Designing a minibinder against a Vibrio DUF2730 family protein

The target is a DUF2730 family protein from Vibrio.

Target sequence: MAGNAVNWTYVAVATANAVIAVSGWVYASKTQDSRAKRQAKNSESGRLIDKVEELFDSLVEHINDDWDSDEAIRNSYQKRVAMISKLRFLMIKIHEVDSSLPSIDHDVLKDLRKLLTNDVKASNLVKNQTVARVISNSERLLTKYSKKFD

Starting binder: SPLVEDYRIRRGQNSLVMTQIRGEIRDVQEALAKVRAAGPGSPEAQAEIATLRKELAFLREELRERQEQDRELLEAEEAAAAA

Computed backbone of the complex, before any changes:
Amino acid sequence: MAGNAVNWTYVAVATANAVIAVSGWVYASKTQDSRAKRQAKNSESGRLIDKVEELFDSLVEHINDDWDSDEAIRNSYQKRVAMISKLRFLMIKIHEVDSSLPSIDHDVLKDLRKLLTNDVKASNLVKNQTVARVISNSERLLTKYSKKFD
Amino acid sequence: SPLVEDYRIRRGQNSLVMTQIRGEIRDVQEALAKVRAAGPGSPEAQAEIATLRKELAFLREELRERQEQDRELLEAEEAAAAA
């Protein structure tokens, strides 16, 4: 008759083990979903931040190529204005993807507008100073994005 | 006349930048309107409004500086044309 009796100790242990297993599975599943969402967000914002770095590299290359004559500087004015607009767009998109990252950095945009769209004279001195200030603005902005990933 | 033409080109270039700044001002004003329409009562909404107002003030100052440059270029153009 022992095989017909309900063993309530065994039922209690089995029930507790099932609750533990289900709870562990639910916790692991929710943790994995949060990690996947965070990784997707970090990947997209990282891609956009890479585009910001590429844009600054393009600015440096443009200055190195075109600051040899006043005509070349004047003829590329609209290109530089457009590159500043693209930078602003990327800043907006980065913040839209990850709201913990800073929004528009108006100091960087103002500095770049002054640097690239005021009266610029062709000279090696002005070229080198302009490159140094573009790099300084790049480092200032990218540091703000790096702090959020620390 | 080459001097006059140079001032005219520089005024046109500066006008392009002023148009860019005016577009940014419009974007900030639209963002302000959205936060206010969504219910500005929370501390988070008030902090966002304060941030947007600071950005707007910053852009308006930059625009004012560019408008002053335009006036200076116009005066220089007129002086060059009179010579």

All structures, and the effect of every sequence change, come from computational prediction rather than measurement.

What happens when the starting binder, our first template, changes from A to E at position 31, in its first helix?

Result: Predicted affinity stays about the same, and the template is unchanged. Neither side chain makes steady contact with the target, so the added charge apparently has nothing to act on.

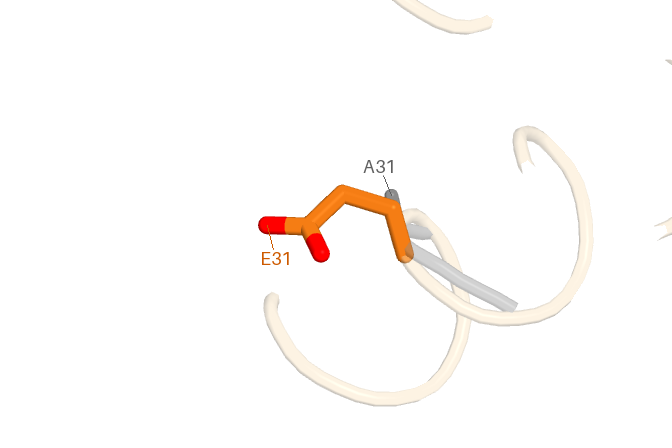
A to E at position 31, with no target residue near enough to draw; close-ups show old side chains in gray, new ones in orange and target residues in blue. These views use one predicted model apiece and draw its polar contacts as dashes; a bond that most other predictions lack is treated as absent in the text.

What does F to I at position 58, in the binder's second helix, do?

Result: The modelled interaction gets stronger, and this variant becomes the template. F58 lies against the target's H106, D107 and K110, whereas I58 only grazes the last two, and the binder's E65 loses its salt bridge to K110. These losses do not explain the gain, though a large aromatic ring may be poorly suited to this charged patch.

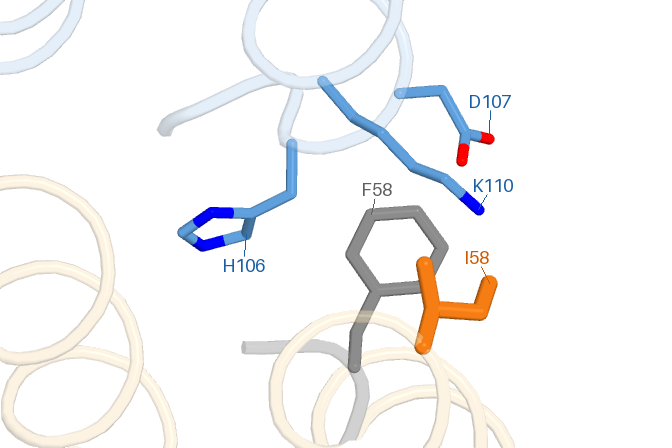
F to I at position 58, beside target H106, D107 and K110.

How does the binder respond to E to L at position 62, one turn along that helix?

Result: This change is expected to reduce affinity and is not kept. Like E62, leucine rests on target K110, but it cannot form the salt bridge to target R113. Binder I21 also loses contact with R113, while I58 gains contact with target H106. The missing charge pair is the likeliest cause.

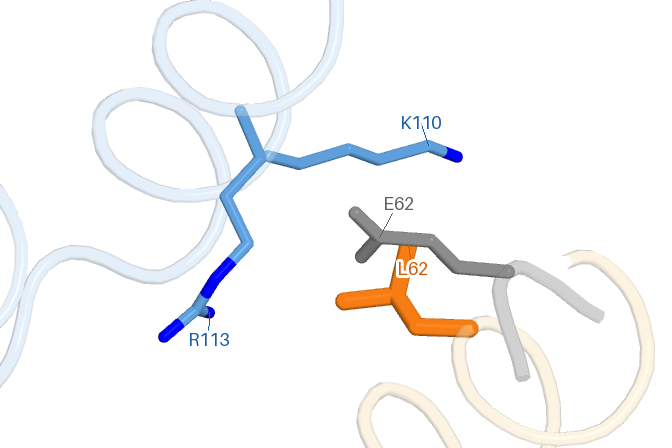
E to L at position 62, with target K110 and R113.

And what about E to D at position 62?

Result: There is no clear predicted difference, so the template keeps E62. Aspartate preserves both the packing on target K110 and the salt bridge to target R113. Together with the leucine variant, this suggests that negative charge matters more here than side-chain length.

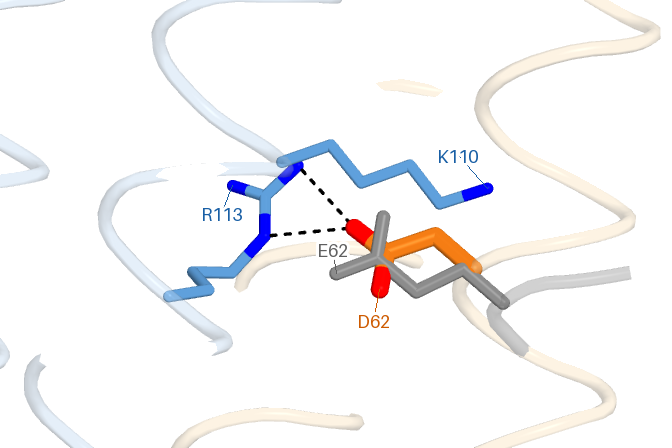
E to D at position 62, with target K110 and R113.

What follows from Q to K at position 13 together with E to W at position 24, both in the first helix?

Result: A large predicted loss follows, and both changes are dropped. K13 still lies on target Y77, as Q13 does. E24 has a hydrogen bond to target H106 and a salt bridge to R113; W24 has neither, instead pressing against I84, S85, R88 and L109 as the binder shifts. Trading polar bonds for bulk is a plausible cause, but the two changes cannot be separated.

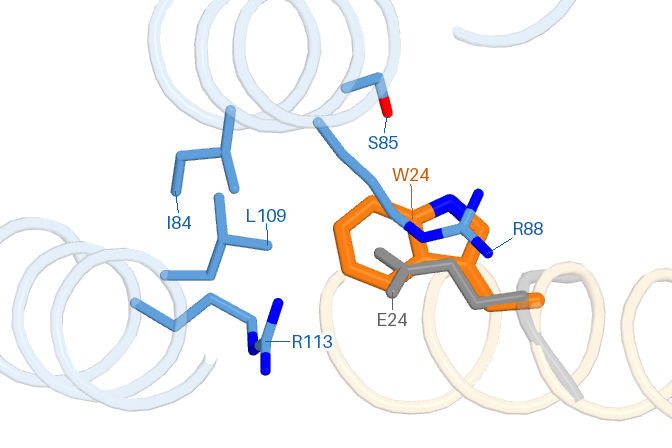
E to W at position 24, with the old binder laid onto the new pose, near target I84, S85, R88, L109 and R113.

How does E to H at position 24 fare alone?

Result: It underperforms in silico, and E24 stays. Histidine hydrogen-bonds to the target's R88 and R113, but gives up the bond to H106 and the salt bridge. A mostly neutral ring is probably a poorer partner for arginine than a carboxylate is.

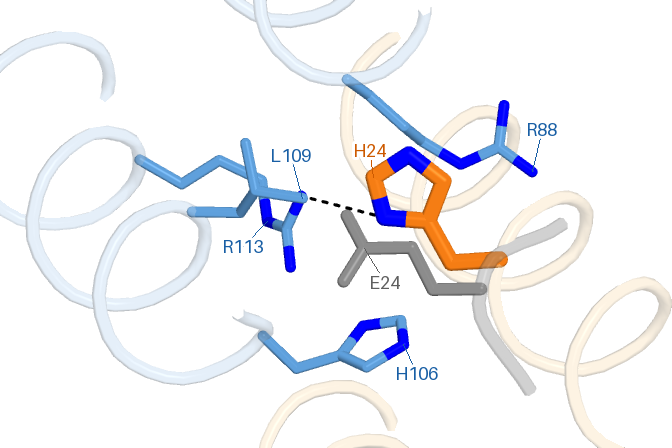
E to H at position 24, among target R88, H106, L109 and R113.

What is the effect of G to K at position 23, in the first helix, with R to Q at position 66, in the second?

Result: The modelled interaction gets much weaker, so the template stands. G23 only brushes target R88, and K23 finds no steady partner. R66 hydrogen-bonds to the target loop at T117 and N118, whereas the shorter Q66 holds only N118. Binder Q20 also loses its bond to target S85. Either the lost bonds or a positive charge near R88 could contribute.

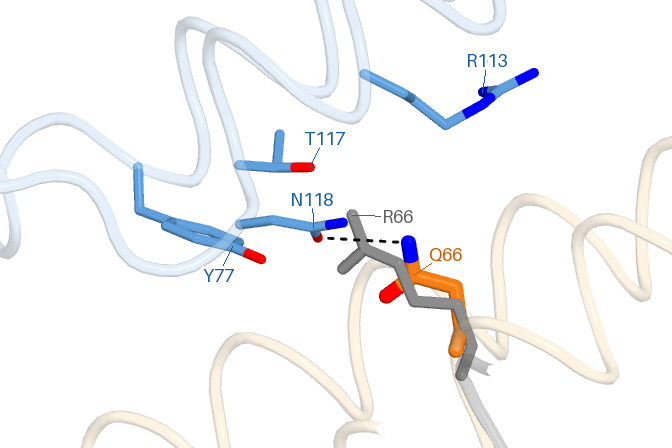
R to Q at position 66, with target Y77, R113, T117 and N118.

What does I to D at position 58 bring?

Result: It brings a predicted gain, and D58 joins the template. I58 makes only slight contact with the target's D107 and K110. D58 sits close to D107, a like charge that would ordinarily repel it, so the contacts do not account for the outcome. Nearby K110 may make an acid welcome, although no salt bridge appears in this variant.

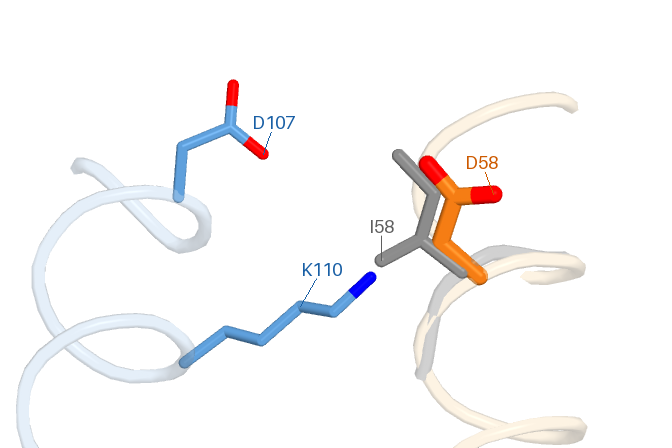
I to D at position 58, beside target D107 and K110.

How does E to Q at position 24 compare with this template?

Result: The change is expected to hurt and is left behind. Glutamine keeps the hydrogen bond to target H106 and the packing on H106 and L109, but the salt bridge to R113 becomes a neutral hydrogen bond. Because the two side chains have nearly the same shape, this points to the value of the charge itself.

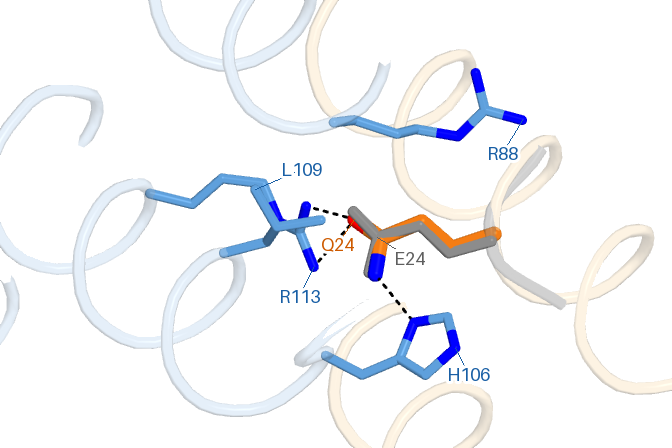
E to Q at position 24, among target R88, H106, L109 and R113.

What if V to Q at position 17, in the first helix, accompanies E to Q at position 24?

Result: The pair is expected to reduce affinity sharply and is discarded. In the template, V17 nestles against the target's Y77, R113 and T117. The variant cannot be placed reliably on the target, so its contacts are unknown. Since Q24 alone costs less, the longer, polar Q17 probably adds to the damage.

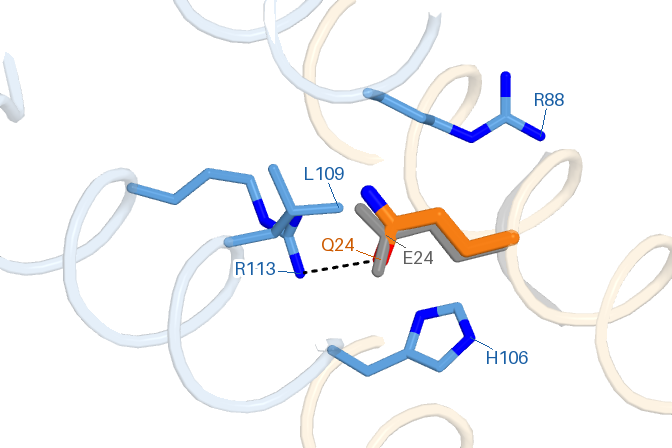
E to Q at position 24 in the paired variant, with target R88, H106, L109 and R113.

Where does Q to Y at position 20, in the first helix, lead?

Result: It leads to a large predicted loss, and Q20 remains. Glutamine hydrogen-bonds to the backbone of target V81 and to S85, while touching I84. Tyrosine lies against V81 and S85 but makes neither bond. This site seems to need a well-placed amide more than extra surface.

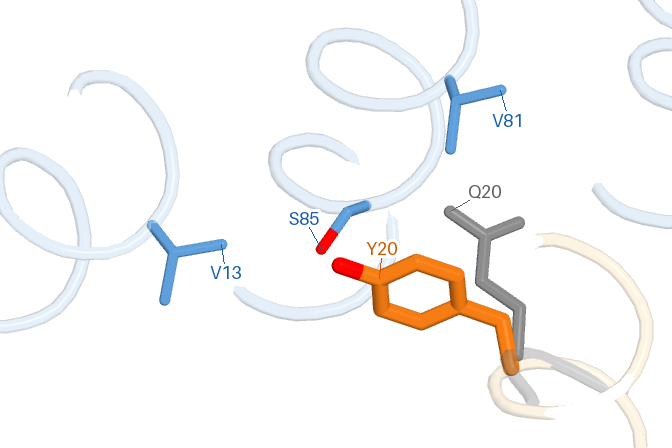
Q to Y at position 20, with the old binder laid onto the new pose, near target V81 and S85.

What comes of R to E at position 10, in the first helix, combined with E to L at position 62?

Result: The variant badly underperforms in silico and is set aside. No trustworthy binding pose emerges. In the template, R10 makes glancing contact with target D119, and E62 pairs with target R113. L62 already hurt an earlier template, and an acid near D119 might worsen matters, but E10 is not tested alone.

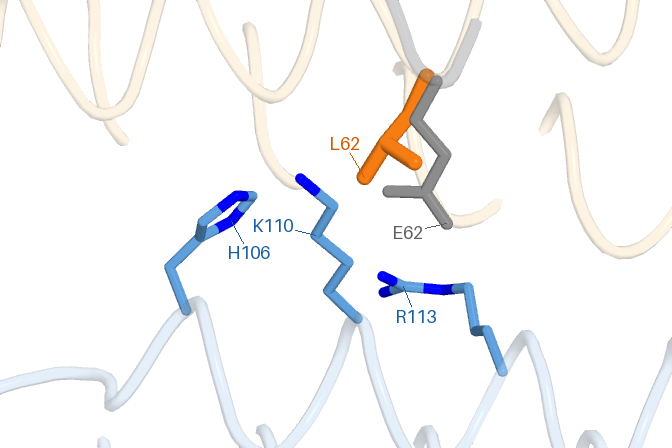
E to L at position 62, with target H106, K110 and R113.

How do G to A at position 23 and E to Y at position 55, in the second helix, work together?

Result: They are expected to enhance affinity, and both enter the template. A23, like glycine, only skims target R88, though alanine generally steadies a helix. Y55 packs against target H106, which E55 hardly reaches. Two salt bridges also appear, from binder K54 to target D107 and from binder D58 to target K110. These could all help, and neither change can take the credit alone.

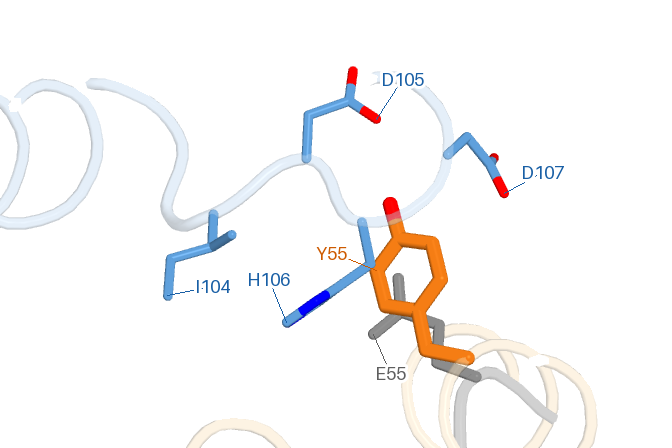
E to Y at position 55, beside target I104, D105, H106 and D107.

What happens with V to D at position 17 plus A to Q at position 23?

Result: The modelled interaction is about as strong as before, and the template keeps V17 and A23. D17 replaces valine's packing with hydrogen bonds to the target's Y77 and T117, while Q23 settles against R88. Meanwhile, binder Q20 loses its bond to S85, and binder R66 loses bonds to T117 and N118. The gains and losses may cancel.

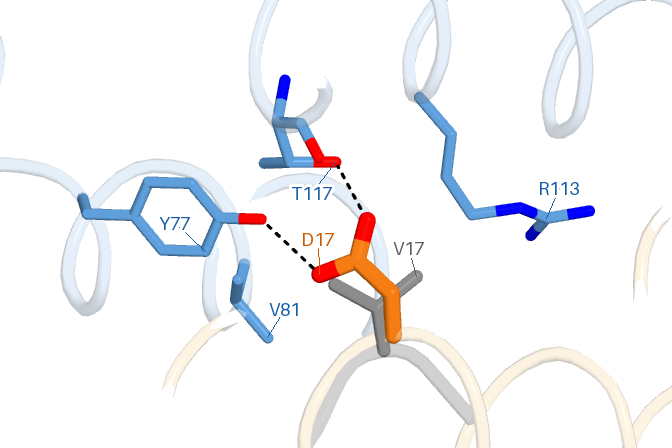
V to D at position 17, with target Y77, V81, R113 and T117.

What about N to G at position 14, in the first helix?

Result: Predicted affinity is essentially unchanged, and N14 stays. Both residues sit at the fringe of target Y77, so the side chain probably contributes little. Binder V17 loses contact with target R113 at no evident cost.

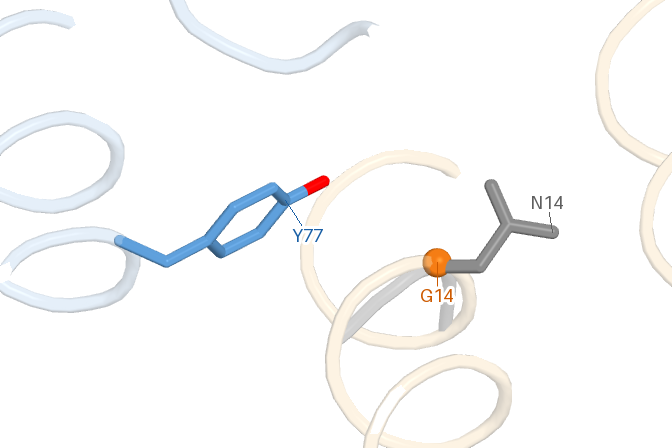
N to G at position 14, near target Y77.

How does E to Y at position 24 turn out?

Result: It is expected to hurt greatly and is not adopted. Tyrosine still hydrogen-bonds to target H106 and lies against R88, I104, L109 and R113, but the salt bridge is gone. Binder V17 and I21 lose contact with R113, and Q20 with its hydrogen-bond partner S85. The ring appears to unsettle its neighbors as well as removing the charge.

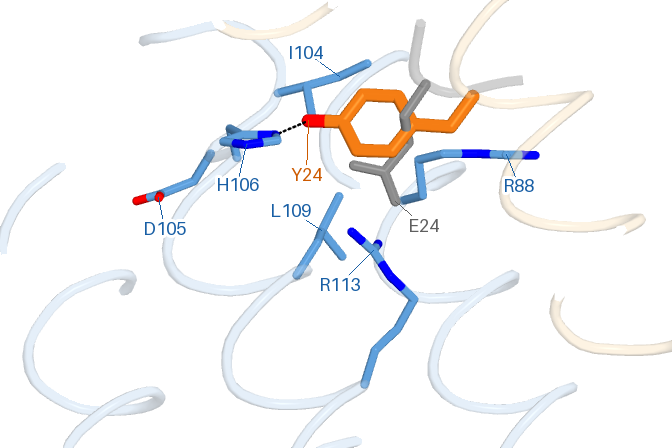
E to Y at position 24, among target R88, I104, H106, L109 and R113.

And E to R at position 24?

Result: The predicted loss is severe, and the template retains E24. The variant has no dependable pose, so its contacts cannot be read. Arginine would bring positive charge close to the target's R88 and R113, probably turning glutamate's attraction into repulsion.

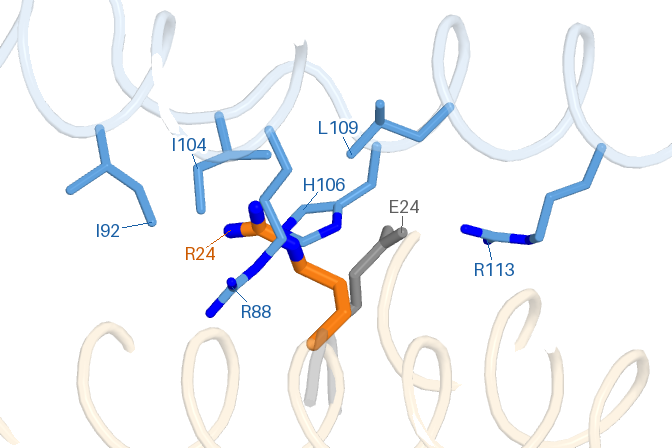
E to R at position 24, with the variant laid onto the earlier pose, near target R88, H106, L109 and R113.

What is the outcome of E to Q at position 24 with E to A at position 62?

Result: The modelled interaction gets weaker, and neither change is kept. Q24 still hydrogen-bonds to the target's H106 and R113, while A62 makes no lasting contact. R113 thus loses both salt bridges, which fits the earlier losses when either acid is neutralized.

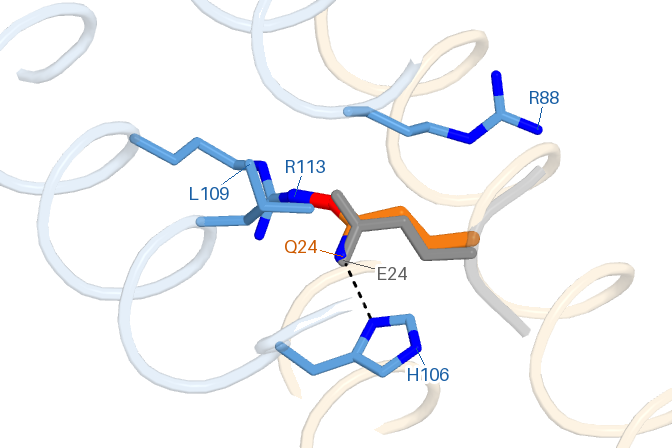
E to Q at position 24, with target R88, H106, L109 and R113.

The best design overall carries G to A at position 23, E to Y at position 55 and F to D at position 58, reached by way of isoleucine. It far outperforms the starting binder in silico, and its interface is predicted with confidence.

Final binder: SPLVEDYRIRRGQNSLVMTQIRAEIRDVQEALAKVRAAGPGSPEAQAEIATLRKYLADLREELRERQEQDRELLEAEEAAAAA

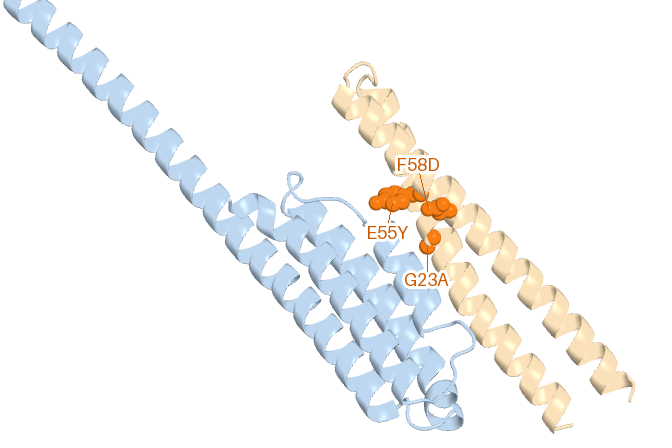
The final complex, with the target pale blue, the binder pale orange and side chains that differ from the start as orange spheres.

Against this target, the predictions favor two binder acids around target R113: glutamate at position 24, which also bonds to H106, and glutamate or aspartate at 62. They favor glutamine at 20 for hydrogen bonds to target V81 and S85. Valine at 17 suits the surface of Y77 and T117, although aspartate is tolerated alongside Q23. R66 reaches the target's T117 and N118, but its importance is not isolated.

Near the target's H106, D107 and K110, the predictions prefer aspartate at binder position 58 over either hydrophobic residue tried, and tyrosine at 55 together with alanine at 23. Positions 14 and 31 seem to matter little. The changes to avoid are a neutral or positive side chain at 24, loss of the acid at 62, and a bulky aromatic ring at 20 or 24.